Student: A lone arginine sits on a loop beside a largely hydrophobic, helical patch. Together they form the site on our target, a bacterial DUF3168 domain-containing protein.

The target sequence is MSAELIVHSLLDRPSIVALVGDRRALVQLPQGSLIPAIVYKVVDVRPYPNVSYQVGSQRSIARVQFNPLATSIAMVQTIHEVLKKEFDFLHHVKVAEKLLVSCRVALRGPVDKDNETGLWTQPYDYLLQFSE

The starting nanobody is EVQLVESGGGLVQTGDSLRLSCAASGSLSRIFIMAWFRQAPGKQRELVARVLDDGSTEYADFAKVRFTISRDTAKQTVYLQMSSLRPEDTAVYYCAVVDANGLYWGQGTQVTVSS

Predicted starting complex, target first:
């Protein structure tokens, strides 16, 4: 499905690469990965009623969780500020051969610190509206 | 506010060396990351190298052998030493700085490598 392809492409943007390099992982981060990193997952995808009569056009809304991992909470927050800045300008743009209609934050989750790794996290959910 | 001043670009010949500098000034908090990116005509901006506040460095594959990133913490300055330059290194080179308040980009400095 297309949500993961869209997200993978969005996380390749230079501003995000500056923070996390290539450490953008679906669902879980490989053991031994360098920090900082972002883990993301598609929480759900729901069909969006298409008001257009165009054949073959299908819109969906994906809820995507972005969870940065870093050695300080300040760095986690900086990653989120950069994500917001990158995503606030995404209106009706082509990403991964799909039309991304909008991308906006829907939920800011709790700050947490993993006792075993000492890493800080804070998941944010975004809603991505897109068509195939 | 925050200013990033890049210098050291120019026109050079294949095999030459250049040292790029980027000095950060203004209302910065603790800097977490300093980095160099480049953008060739018709291509997307790509990472060249970055250095984190713990001193660790990361390089793109094309840069690992020929380029060295370093920083002077006292001057809030990052350097990119480029050696054995090739025509494919021709690009605008951008400085990036990350602190607790966000990510900042420089205006870029042109590097042109002739045959």
């Amino acid at each position: 499905m297309s949500a993961e392809l869209i997200v993978h492409s969005l996380l390749d943007r230079p501003s995000i690469v500056a923070l996390v390099g290539d450490r953008r992982a679906l669902v879980q981060l490989p053991q031994g990965s360098l920090i900082p990193a972002i883990v993301y997952k598609v929480v759900d995808v729901r069909p969006y009623p298409n008001v257009s009569y165009q054949v073959g056009s299908q819109r969906s809304i994906a809820r995507v969780q972005f969870n940065p991992l870093a050695t300080s909470i300040a760095m986690v927050q900086t990653i989120h500020e950069v994500l917001k800045k990158e995503f606030d300008f995404l209106h009706h743009v082509k990403v991964a051969e799909k039309l991304l209609v909008s991308c906006r934050v829907a939920l800011r989750g709790p700050v947490d610190k993993d006792n075993e790794t000492g890493l800080w996290t804070q998941p944010y959910d975004y809603l991505l509206q897109f068509s195939e | 506010e925050v200013q990033l001043v890049e210098s050291g670009g120019g026109l050079v010949q294949t095999g030459d060396s250049l040292r790029l500098s980027c000095a950060a000034s203004g209302s910065l908090s603790r800097i977490f990351i300093m980095a160099w990116f480049r953008q060739a005509p018709g291509k997307q901006r790509e990472l060249v190298a970055r250095v984190l506040d713990d001193g660790s460095t990361e390089y793109a594959d094309f840069a690992k052998v020929r380029f060295t990133i370093s920083r002077d913490t006292a001057k809030q300055t990052v350097y990119l030493q480029m050696s054995s330059l090739r025509p494919e290194d021709t690009a605008v080179y951008y400085c990036a700085v990350v602190d607790a308040n966000g990510l900042y980009w420089g205006q870029g400095t042109q590097v042109t490598v002739s045959s």

How do they meet?

Tutor: All structures and binding effects here are computed predictions, not measurements. Numbering is sequential along each chain, not by an antibody scheme.

That arginine, target R23, forms a salt bridge with E58 in the binder's CDR2. Nearby, binder R50 hydrogen-bonds to the backbone of target A18 and L19 and rests against V20. In CDR1, F32 covers target A74 and M75, while I33 meets L19 and M75, as does V98 of CDR3. Also in CDR3, the backbones of D99 and A100 hydrogen-bond to target T78, and L103 lies against target S15. Framework residues F37, R45, L47 and W105 share the target helix bearing P14, V17 and A18.

Student: Call the best design so far the reference. In step 1, are the binder substitutions V98→F, D99→T, A100→Y and N101→S a gain or a loss for binding?

Tutor: Seemingly a large loss, by prediction. Two aromatic rings enter the stretch that fitted against target L19, M75 and T78. Crowding is plausible, but no reliable pose emerges to confirm it.

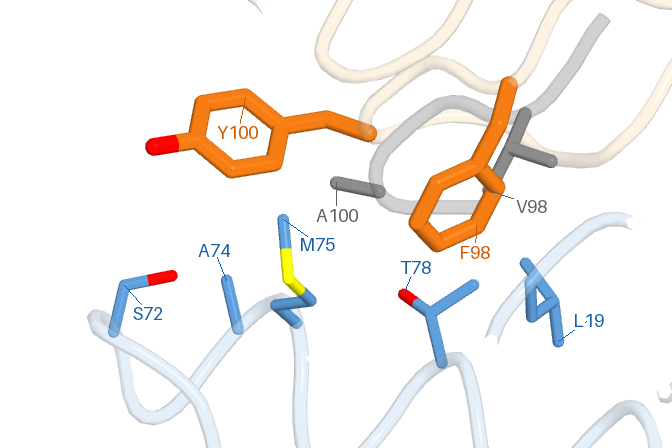
V98→F and A100→Y near target L19, M75 and T78, with old side chains gray, new ones orange and target residues blue. These views use one predicted model apiece and draw its polar contacts as dashes; the text counts only contacts that most of the models share.

Student: Tell me what step 2, F32→Y, L52→D, A100→L and L103→P, does to affinity.

Tutor: Lowers it sharply in the prediction, leaving the binder's placement uncertain. Proline may distort CDR3 where leucine met target S15, and aspartate puts a charge near nonpolar target I35 and P36.

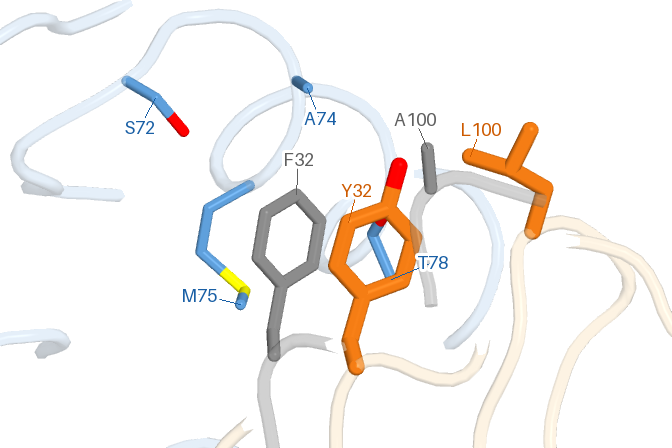
F32→Y and A100→L beside target A74, M75 and T78.

Student: Is binding gained or reduced in step 3, with F32→L, I33→D, R50→I and L103→Q?

Tutor: Greatly reduced, as modelled, with no dependable pose. Aspartate probably suits target L19 and M75 poorly, and an isoleucine side chain cannot donate the hydrogen bonds that binder R50 did.

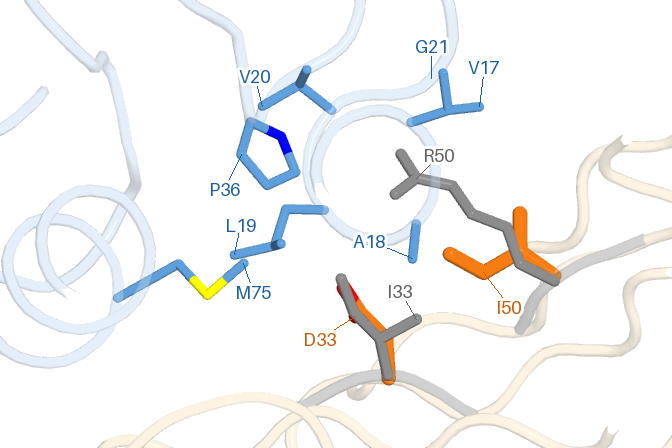
R50→I and I33→D, laid onto the reference pose, near target A18, L19 and M75.

Student: Does step 4, L52→Y, D99→M and A100→N, help or hurt?

Tutor: It is predicted to hurt. Where leucine only grazed the target, Y52 rests on P36 and hydrogen-bonds to R23 and the I35 backbone. Binder R50 and L103 gain contacts too, and N100 keeps the backbone bond to target T78. M99 loses its own, however, which may outweigh those additions.

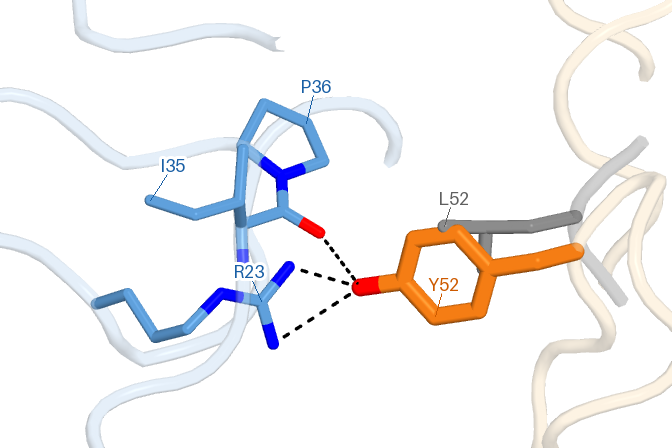
L52→Y beside target R23, I35 and P36.

Student: Does step 5, L52→E, A100→S and N101→D, compromise binding relative to the reference?

Tutor: Yes, predicted binding suffers badly. Binder L52 and N101 hardly touched the target, and the variant cannot be placed reliably, so contacts explain little. The new carboxylates may be costly to strip of water.

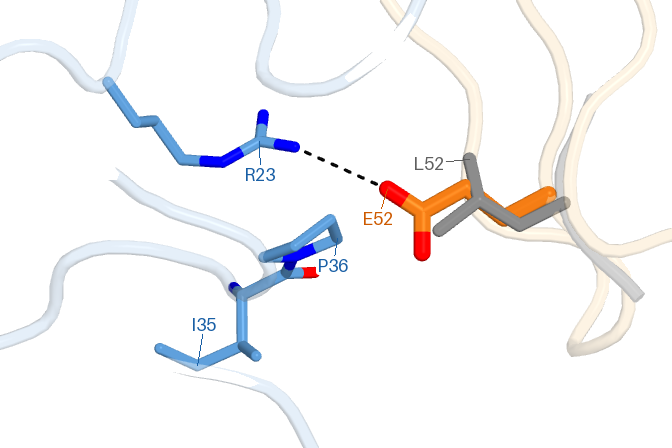
L52→E beside target R23, I35 and P36.

Student: With F32→Y, I33→F, R50→I and G102→L in step 6, would the binder hold on more firmly?

Tutor: No, far less firmly in the model, which settles on no trustworthy arrangement. Binder R50's hydrogen-bond donors are gone again, and phenylalanine may be too bulky where I33 met target L19 and M75.

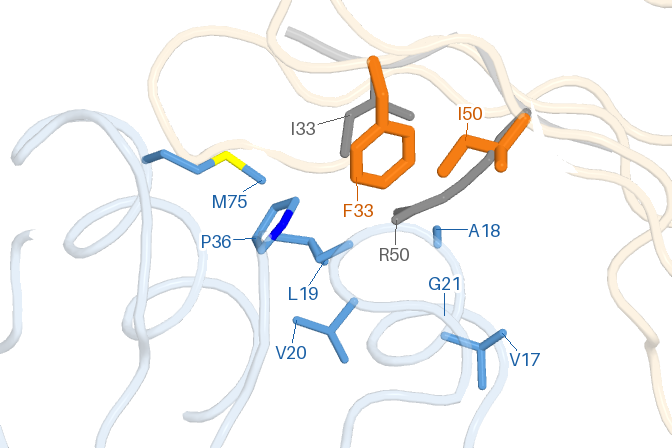
R50→I and I33→F, overlaid on the reference pose, near target A18, L19 and M75.

Student: Is step 7, R30→E, S56→G, V98→I and L103→P, a gain or a loss?

Tutor: A heavy predicted loss, without a clear pose. Binder R30 and S56 had no lasting target contact, so suspicion falls on extra bulk against target L19 and M75, or on proline beside S15.

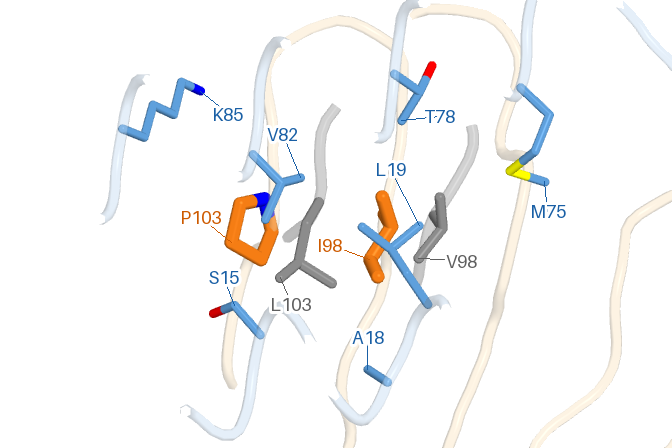
V98→I and L103→P near target S15, L19 and M75.

Student: What does step 8, F32→T, G102→A and L103→V, do to affinity?

Tutor: Lowers it steeply, as computed. The new contacts are unknown, but shorter threonine and valine may fail to reach target A74, M75 and S15 as their predecessors did.

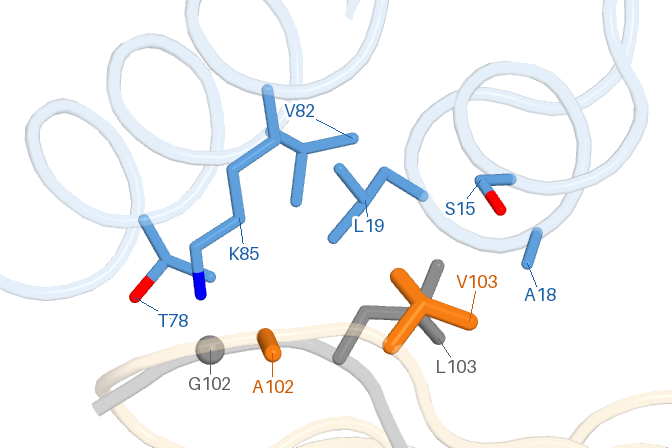
L103→V and G102→A near target S15, A18 and T78.

Student: Is binding gained or reduced with step 9, F32→G, I33→V, V98→I and D99→N?

Tutor: Much reduced, by prediction, and no convincing complex forms. The side chains around target M75 change together, and glycine removes the ring altogether, which probably dismantles that hydrophobic cluster.

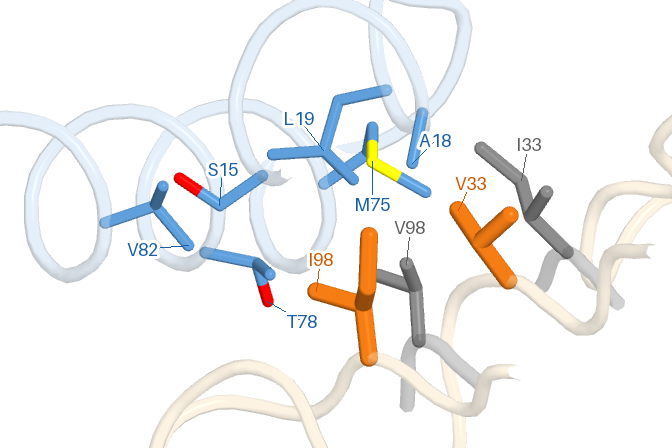
V98→I and I33→V near target L19, M75 and T78.

Student: Do R50→M, L52→D, D99→E and A100→K help or hurt in step 10?

Tutor: They hurt severely in the model, leaving the pose unresolved. Methionine keeps much of arginine's length but cannot replace its bonds to the target backbone. The changes beside target T78 could also contribute.

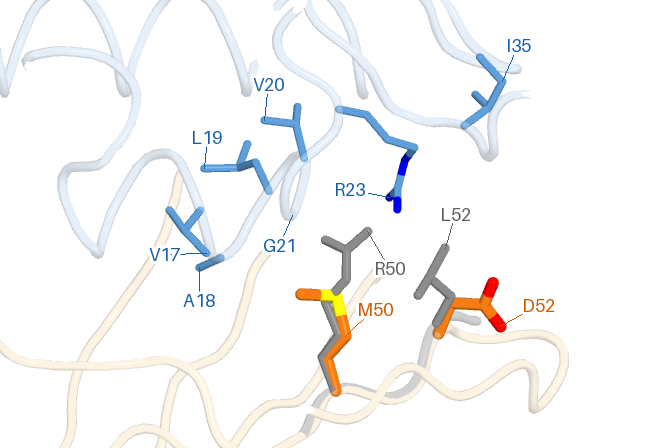
R50→M and L52→D, laid onto the reference pose, near target A18, L19, R23 and I35.

Student: Does step 11, F32→L, R50→Y, E58→Y and V98→P, compromise binding?

Tutor: Yes, the expected loss is large, with no secure placement. Tyrosine cannot reproduce the salt bridge to target R23, and proline may bend CDR3 where valine met target L19 and M75.

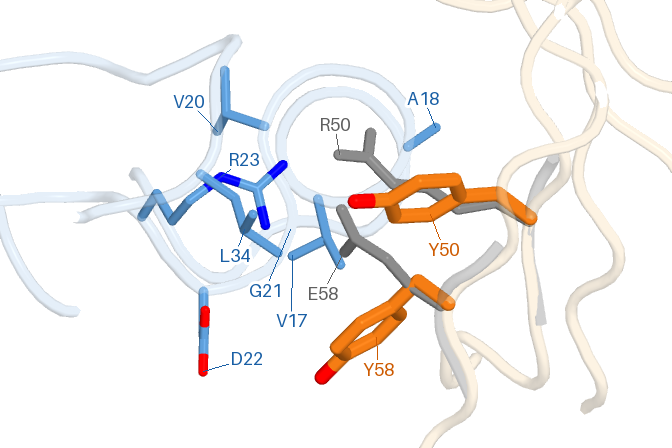
R50→Y and E58→Y, overlaid on the reference pose, near target A18, V20 and R23.

Student: Would step 12, R50→L, E58→M, D99→K and A100→Q, give a firmer hold?

Tutor: No, a far weaker predicted hold. The geometry is uncertain, but nonpolar side chains can supply neither CDR2's hydrogen bonds to target A18 and L19 nor its salt bridge.

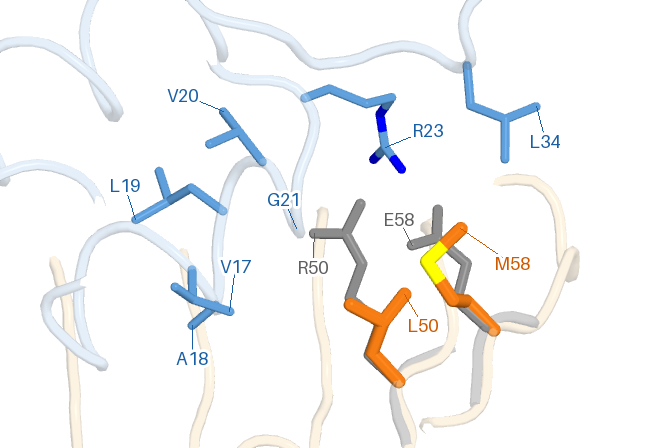
R50→L and E58→M, laid onto the reference pose, near target A18, L19 and R23.

Student: Is step 13, F32→L, I33→V, R50→E and E58→Y, a gain or a loss?

Tutor: Seemingly a large loss, with no credible computed pose. Binder R50 lies near the like-charged target R23, so reversing its charge looks attractive. But glutamate cannot donate arginine's hydrogen bonds, and binder E58 goes too.

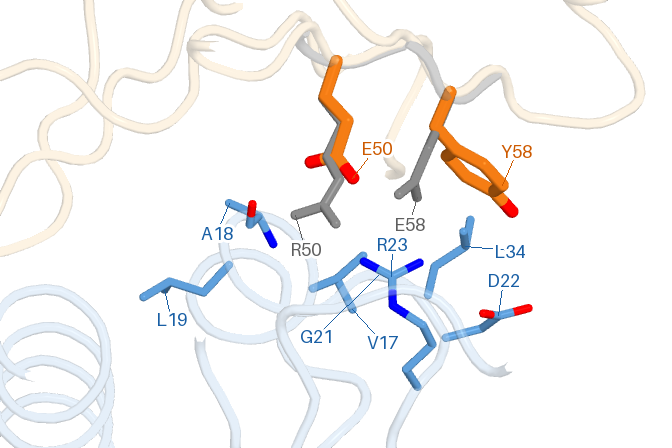
R50→E and E58→Y, overlaid on the reference pose, near target A18, L19 and R23.

Student: So the reference is still the starting design. What does step 14, F32→Y, V98→A and G102→Y, do to affinity?

Tutor: Raises it greatly, by prediction, and all three substitutions enter the new reference. Binder Y102 reaches target E81, V82 and K85, whereas glycine only brushed T78. Binder Y32 still covers target A74 and M75. Binder A98 leaves M75 and scarcely meets L19, and R50 slips off target V20. The gain could come from the added ring at 102, or from alanine giving CDR3 room to settle.

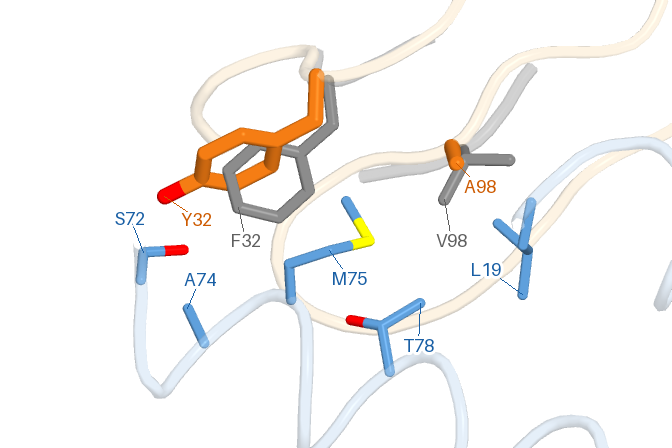
F32→Y and V98→A near target L19, A74 and M75.

Student: From there, is binding gained or reduced in step 15, with Y32→I, L52→V, A100→V and Y102→F?

Tutor: Strongly reduced, as modelled. The binder appears to shift: I32 moves to target P36, the V100 backbone bonds to target S72 instead of T78, and F102 loses the tyrosine's packing. Despite some new contacts elsewhere, binder I33 leaves M75, D99 releases T78, and the salt bridge breaks.

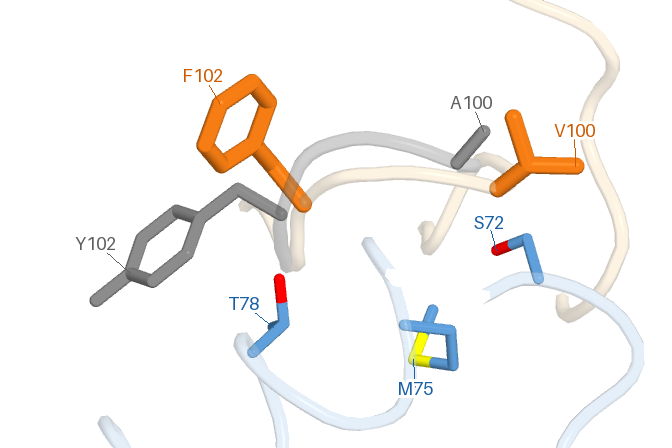
Y102→F and A100→V near target S72, M75 and T78, with the old binder laid onto the new pose.

Student: Does step 16, Y32→F, R50→D, D99→Y and L103→F, help or hurt?

Tutor: Hurts predicted binding badly, and no pose is dependable. Aspartate lacks the reach and donors of binder R50, while phenylalanine may crowd target S15 and A18, where leucine fitted.

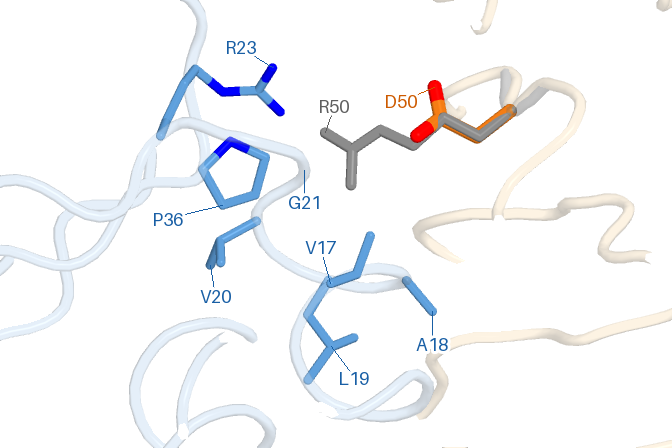
R50→D, laid onto the reference pose, near target A18, L19 and R23.

Student: Does step 17, A98→V, A100→S and Y102→S, compromise binding relative to the reference?

Tutor: Yes, heavily, in the prediction. Binder V98 regains target L19 and M75, and S100 keeps the backbone bond to T78. But S102 gives up the packing on target E81, V82 and K85, binder Y32 loses A74, and D99 loses its bond to T78. Either the missing ring or the restored valine could be responsible.

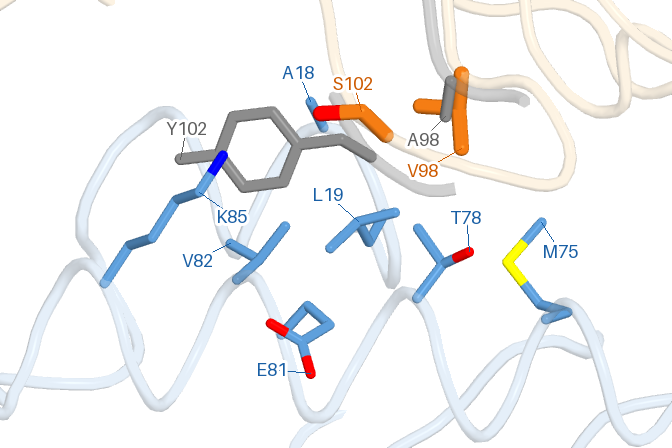
Y102→S and A98→V near target L19, M75, E81, V82 and K85.

Student: With Y32→F, L52→F, A100→S and Y102→S in step 18, would the binder hold on more firmly?

Tutor: Yes, more firmly by prediction, and this becomes the reference. Binder F52 rests on target P36, which leucine only skimmed, and aromatic rings generally pair well with proline. Binder F32 and S100 preserve their positions' contacts, while S102 only grazes the target. Both serines also appear in step 17, so the difference presumably lies in keeping A98, in the phenylalanines, or both.

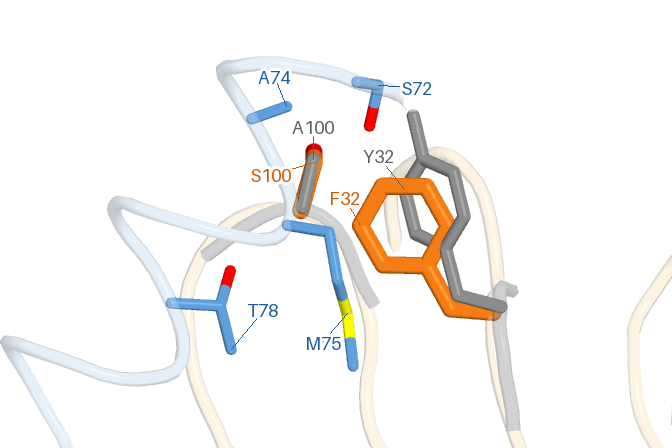
Y32→F and A100→S near target A74, M75 and T78.

Student: Which design is best overall?

Tutor: The one from step 18, predicted to bind far better than the start, with a confidently modelled interface. Its net substitutions are L52→F, V98→A, A100→S and G102→S, since position 32 returns to phenylalanine.

Its sequence is EVQLVESGGGLVQTGDSLRLSCAASGSLSRIFIMAWFRQAPGKQRELVARVFDDGSTEYADFAKVRFTISRDTAKQTVYLQMSSLRPEDTAVYYCAVADSNSLYWGQGTQVTVSS

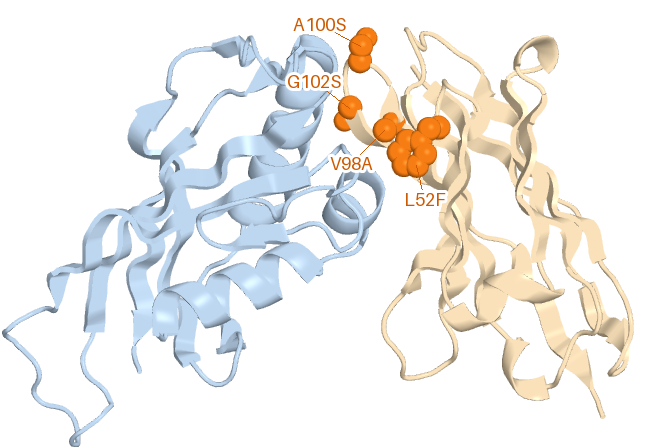
The whole final complex, with the target pale blue, the binder pale orange and side chains that differ from the start as orange spheres.

Student: What does this target want from a binder?

Tutor: The predictions favor hydrophobic cover for its helices: phenylalanine or tyrosine at binder position 32 and isoleucine at 33 around target M75, leucine at 103 against S15 and A18, and framework F37, R45 and W105 around target P14. They also favor polar anchors: binder R50 bonding to the backbone of target A18 and L19, E58 pairing with target R23, and the backbone at 99 and 100 holding target T78.

The best design adds phenylalanine at 52 against target P36, and both improved designs have a small alanine at 98. Position 102 can be tyrosine or serine, depending on the other substitutions.

The predictions argue against replacing binder I33, R50, E58 or L103, removing the ring at 32, or putting an acid at 52 or proline at 98 or 103. Every step changes several residues at once, so each of these preferences is an inference from combinations.